# Fitting a nanobody to a helical face of a DUF1641 protein

How can a binder cover oily side chains when charged and polar groups, which are costly to take out of water, lie among them? That is the problem posed by this helical site on a DUF1641 domain-containing protein from Thermocrinis.

Target sequence: MTREYEFGLNLLNKIHEELEALSKVEDRKLAKELTQAVINPIIASAYQIKVGEGPHKDKLLGILFPLIRELRELQDLEKVRALAFELLQTLDGAKEEVSLKEEEKS

Starting nanobody: EVQLVESGGGLVKPGGSLRLSCAASGFTFSSYDMFWFRQAPGKEREFVSAISTGGGTDYADSVKGRFTISRDNAKNSLYLQMNSLRAEDTAVYYCVTDEITGNDFIFYWGQGTLVTVSS

All structures and binding changes here are computed by a model, not measured. Each mutant is made from the best design so far and compared with it. Swaps are always in the binder, and numbering runs sequentially along each chain, without an antibody scheme.

## Contacts across the CDR loops

What does Asp58Ile do in CDR2, where the aspartate rests against the target's Pro41? Computed binding goes down. The mutant cannot be placed reliably on the target, so its contacts are unknown. This spot may prefer a small polar group to a branched hydrocarbon.

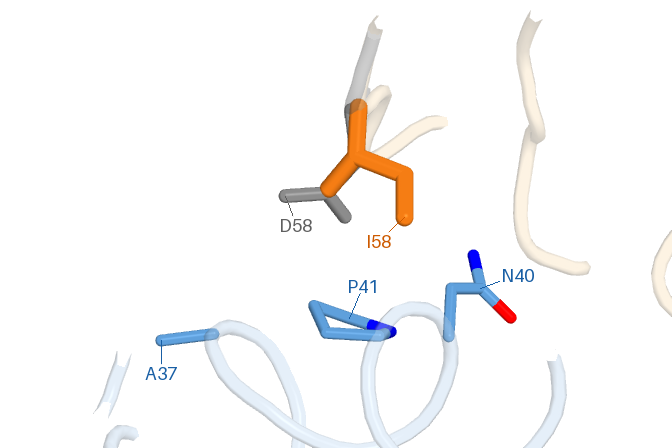
Asp58Ile, with the old side chain in gray, the new one in orange and the target's Ala37, Asn40 and Pro41 in blue. In every panel, a dashed line is a polar contact in that particular model; the text goes by what most predictions agree on, which may be fewer bonds.

How does Gly102Tyr fare in CDR3, where the glycine makes a backbone hydrogen bond to the target's Arg69? It underperforms in silico, and no dependable pose emerges. Glycine allows backbone angles that other residues resist, so tyrosine may bend the loop out of shape.

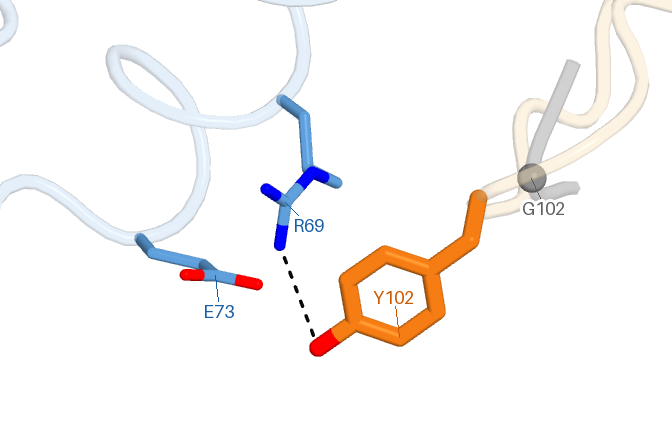
Gly102Tyr with the target's Arg69 and Glu73.

What follows from Phe107Val, at a CDR3 ring that lies against the target's Tyr47? The result is a predicted loss. Although the new geometry is uncertain, valine is plausibly too short to cover the tyrosine.

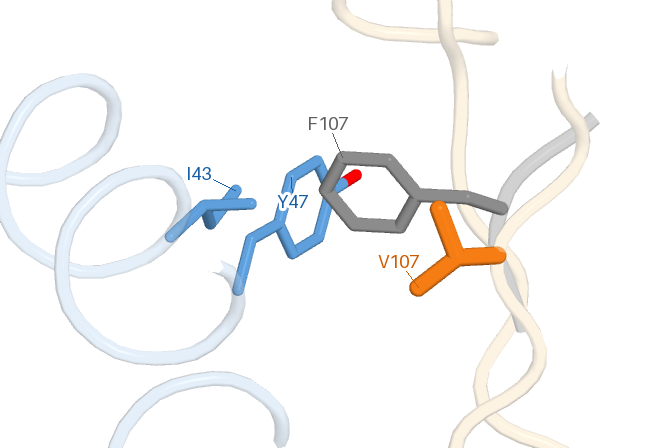
Phe107Val with the target's Ile43 and Tyr47.

What if Asp98Arg reverses the charge of a CDR3 residue that forms a salt bridge with the target's Arg72? Computed binding goes down sharply, with no trustworthy placement of the binder. The likely cause is that an attraction becomes a repulsion, with extra bulk to accommodate as well.

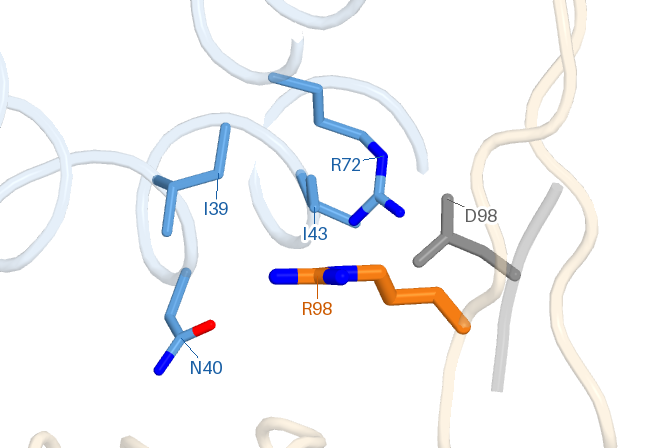
Asp98Arg with the target's Ile39, Asn40, Ile43 and Arg72.

Is there room for Ala50Leu in CDR2, where alanine sits against the target's Asn40? Predicted binding is greatly reduced. The model settles on no clear arrangement, but a reasonable inference is that a space suited to a methyl group cannot take leucine.

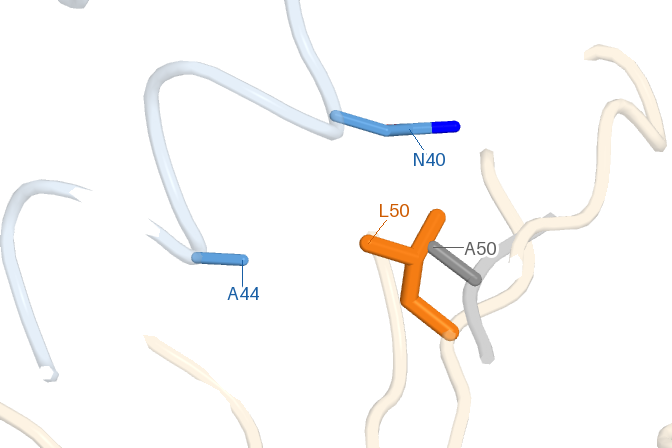
Ala50Leu with the target's Asn40 and Ala44.

What comes of Asp33His in CDR1, whose aspartate also pairs with the target's Arg72? The mutant is inferior by the score, and its position on the target is unresolved. Histidine carries no negative charge, so it probably cannot replace the salt bridge.

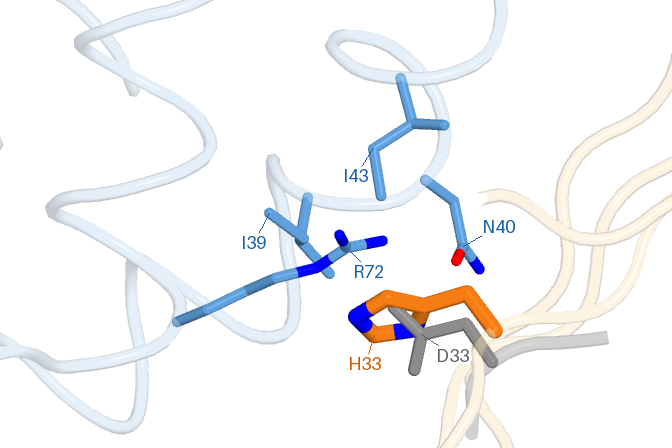
Asp33His with the target's Ile39, Asn40, Ile43 and Arg72.

Does Ser52Asn matter, at a CDR2 serine that only grazes the target's Asn40? Predicted binding is essentially unchanged. The asparagine hydrogen-bonds to the side chain and backbone of the target's Gln36 and leans on its Ile39 and Asn40. These contacts may only repay the cost of shedding water. The starting nanobody remains the best design so far.

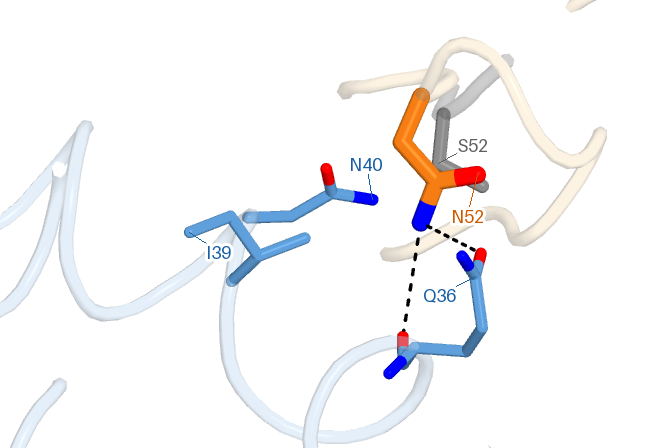
Ser52Asn with the target's Gln36, Ile39 and Asn40.

## CDR3 and the neighboring CDR1 ring

What happens with Phe105Leu, where the CDR3 ring touches the target's Ala46, Phe65 and Ile68 and the backbone hydrogen-bonds to its Lys50? Computed binding goes up, and the swap is carried forward. Leucine gives up Ile68 but holds the other contacts. Elsewhere, the binder's Phe35 meets the target's Asn40, and the binder's Asp98 meets the target's Ile43. The smaller side chain may let the surfaces settle closer.

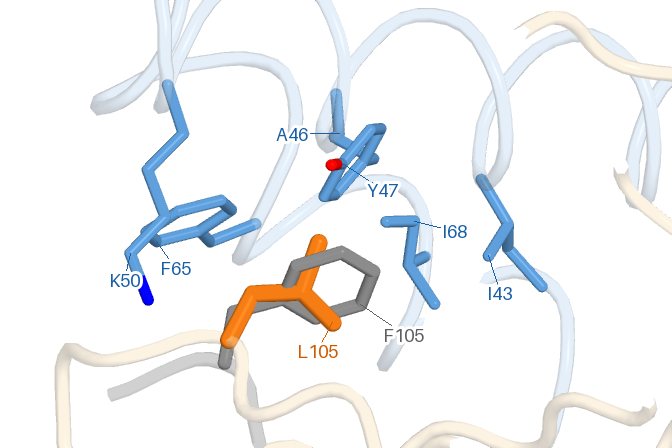
Phe105Leu with the target's Ala46, Lys50, Phe65 and Ile68.

How does the same exchange play out in Phe107Leu, where the CDR3 ring now touches the target's Ile43 and Tyr47? The mutant comes out about level in silico and is not kept. Leucine retains Tyr47, while the binder's Asp33 reaches the target's Asn40 and the binder's Lys64 nears the target's like-charged Lys14. Taken with the valine result, this suggests that nonpolar reach matters more here than aromaticity.

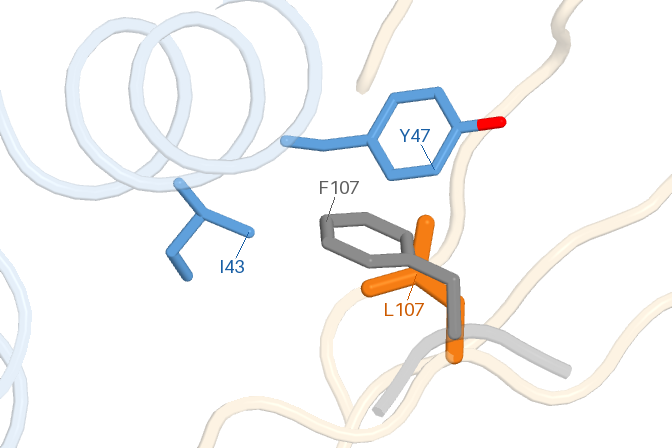
Phe107Leu with the target's Ile43 and Tyr47.

What is the effect of Leu105Asp, given that this CDR3 leucine contacts the target's Ala46 and Phe65 and bonds through its backbone to the target's Lys50? A large predicted loss follows, without a reliable pose. Despite the nearby lysine, the carboxylate would probably face a nonpolar patch that offers nothing in return for lost water.

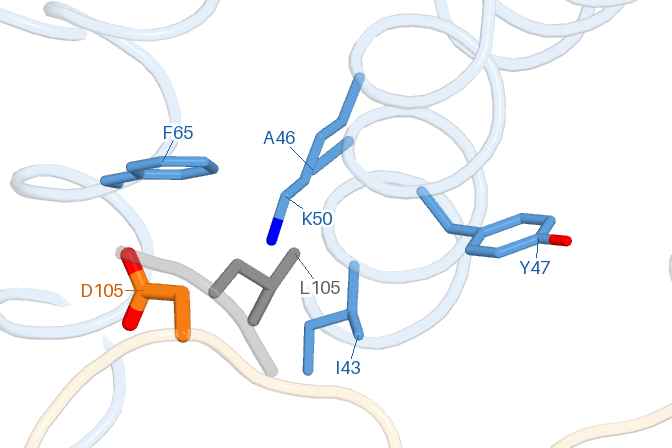
Leu105Asp laid onto the earlier design's pose, with the target's Ala46, Lys50 and Phe65.

How does Phe35Asn compare, replacing a CDR1 ring that presses on the target's Asn40 and Ile43? Predicted binding is reduced. Asparagine finds no lasting partner, and the binder's Asp98 slips off the target's Ile43, although the binder's Ile100 gains the target's Arg69. Removing the ring probably leaves a gap that a short amide cannot fill.

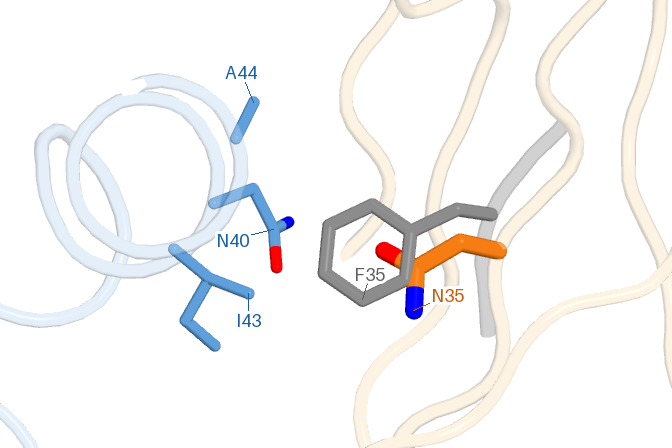
Phe35Asn with the target's Asn40, Ile43 and Ala44.

What about Asp98Ala, trimming the CDR3 side chain that touches the target's Ile43 and pairs with its Arg72? This mutant underperforms in silico. A backbone hydrogen bond to Arg72 replaces the salt bridge, and the binder's Ile100 picks up the target's Arg69. Negative charge appears to matter here, since both removing and reversing it are penalized.

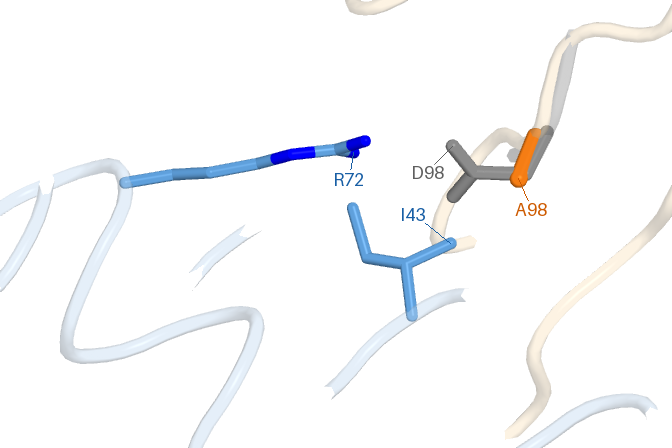
Asp98Ala with the target's Ile43 and Arg72.

Does moving a branch point count in Ile100Leu, where the CDR3 isoleucine lies on the target's Ile68? The swap brings a predicted gain and joins Phe105Leu in the best design so far. Leucine spans the target's Phe65, Ile68 and Arg69, and the binder's Asp61 now nestles against the target's Lys14. Branching farther from the backbone seems to fit this helix better.

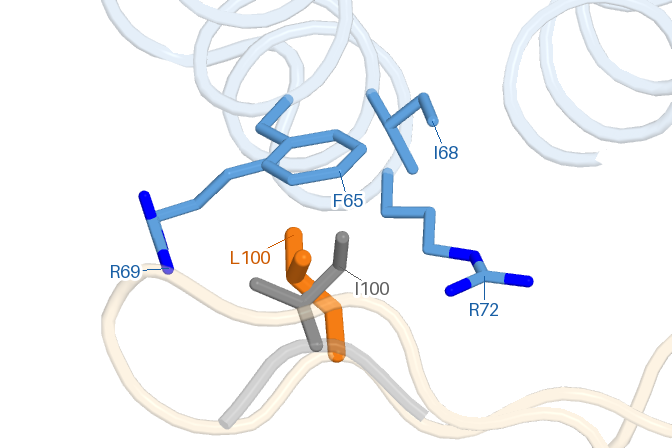
Ile100Leu with the target's Phe65, Ile68, Arg69 and Arg72.

## Around the target's Gln36 and Asn40

What can Thr57Ile change, when this CDR2 threonine has no consistent contact with the target? The mutant outperforms the best design so far in silico and takes its place. Isoleucine itself only brushes the target's Asn40, but its neighbors form hydrogen bonds: the binder's Gly54 backbone to the target's Gln36, and the binder's Gly56 backbone and Asp58 to Asn40. Meanwhile, the binder's Phe35 and Phe37 lose touch with the target's Asn40 and Ala44, respectively. The benefit is probably indirect, arising from the loop's shape.

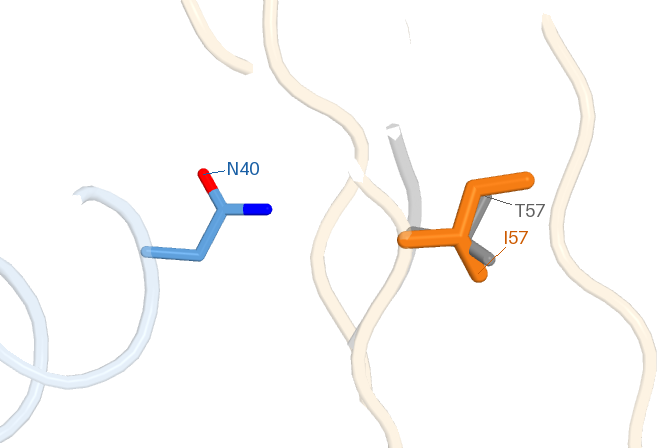
Thr57Ile with the target's Asn40.

Where does Asp33Leu lead, putting a hydrocarbon in place of CDR1's salt bridge to the target's Arg72? Computed binding goes down steeply. Leucine lies against the target's Ile39 and Asn40, and the binder's Phe35 reaches the target's Ala44. However, the binder's Gly54 loses its bond to the target's Gln36, and the binder's Leu105 leaves the target's Ala46. As with histidine, the missing charge is the likely cause, and new packing does not compensate.

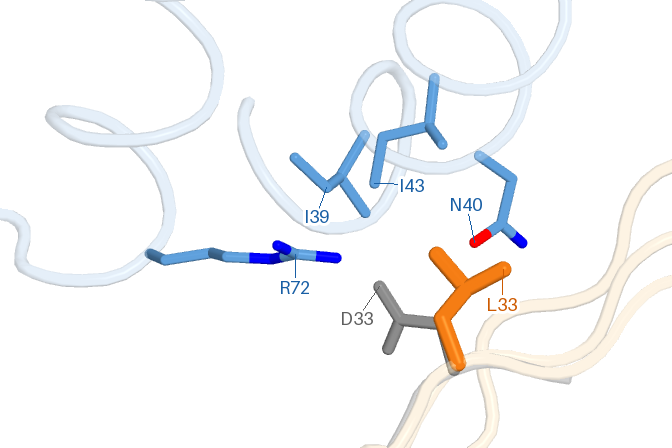
Asp33Leu with the target's Ile39, Asn40, Ile43 and Arg72.

How does CDR2 take Gly55Lys, at a glycine that just skims the target's Gln36? The mutant is inferior by the score. Lysine hardly engages Gln36 either, and the backbone hydrogen bonds from the binder's Gly54 and Gly56 disappear. The target's Asn40 loses packing from the binder's Asp58 while regaining it from Phe35. Glycine may permit the turn that aligns its neighbors.

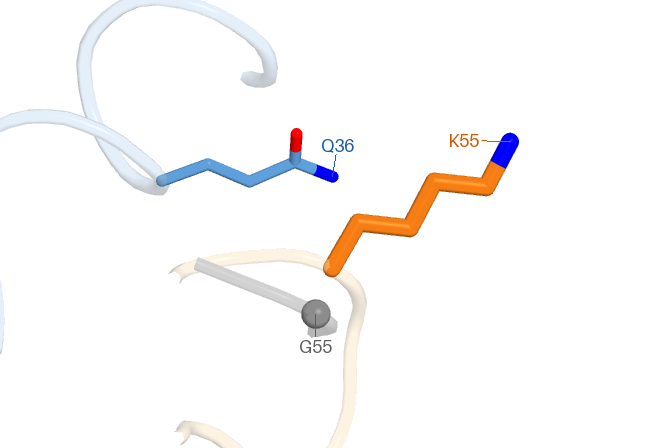
Gly55Lys with the target's Gln36.

## Beside the target's Ala46 and Phe65

What does a neutral amide do in Leu105Gln, where the CDR3 leucine covers the target's Ala46 and Phe65 and makes a backbone bond to its Lys50? Predicted binding is much reduced. The binder adopts a different pose, with the glutamine hydrogen-bonded to the target's Lys57. Together with the aspartate result, this suggests that the patch disfavors polar side chains, charged or not.

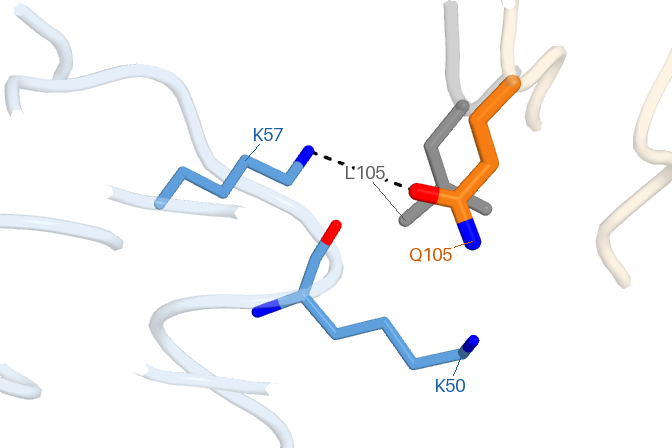
Leu105Gln, with the old binder laid onto the new pose and the target's Lys50 and Lys57 drawn.

## The whole interface

The best design overall is Thr57Ile/Ile100Leu/Phe105Leu. It is far superior to the start by the score, and its interface is predicted with confidence.

Final sequence: EVQLVESGGGLVKPGGSLRLSCAASGFTFSSYDMFWFRQAPGKEREFVSAISTGGGIDYADSVKGRFTISRDNAKNSLYLQMNSLRAEDTAVYYCVTDELTGNDLIFYWGQGTLVTVSS

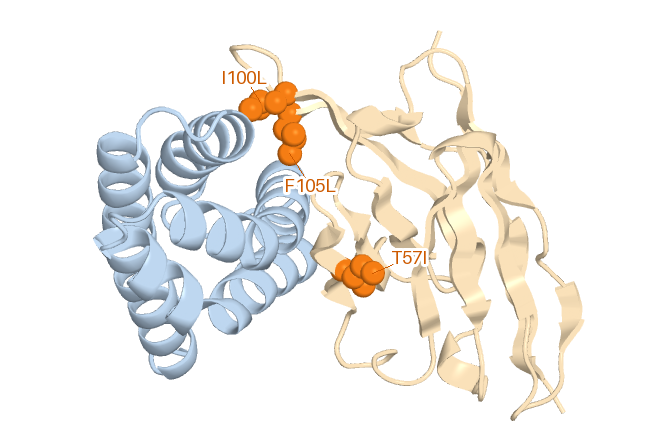
The final complex, with the target in pale blue, the binder in pale orange and the side chains of Thr57Ile/Ile100Leu/Phe105Leu as orange spheres.

The predictions favor a binder that meets the target's Arg72 with negative charge, from both Asp33 and Asp98, and covers the nearby nonpolar surface with well-fitted hydrophobic side chains. Leucine suits binder positions 100 and 105, around the target's Phe65. The binder's Phe35 covers the target's Ile43, and phenylalanine or leucine at 107 reaches the target's Tyr47. The framework's Phe37, Phe47 and Trp109 add packing, and its Asp61 pairs with the target's Lys14, though no swap tests them.

In CDR2, the predictions favor a small Ala50, a flexible Gly55, Ile57 and a polar Asp58, a combination that accompanies hydrogen bonding to the target's Gln36 and Asn40. They argue against removing or reversing the binder's charges that face Arg72, placing polar side chains at 35 or 105, shortening 107 to valine, and adding bulk at Ala50, Gly55 or Gly102.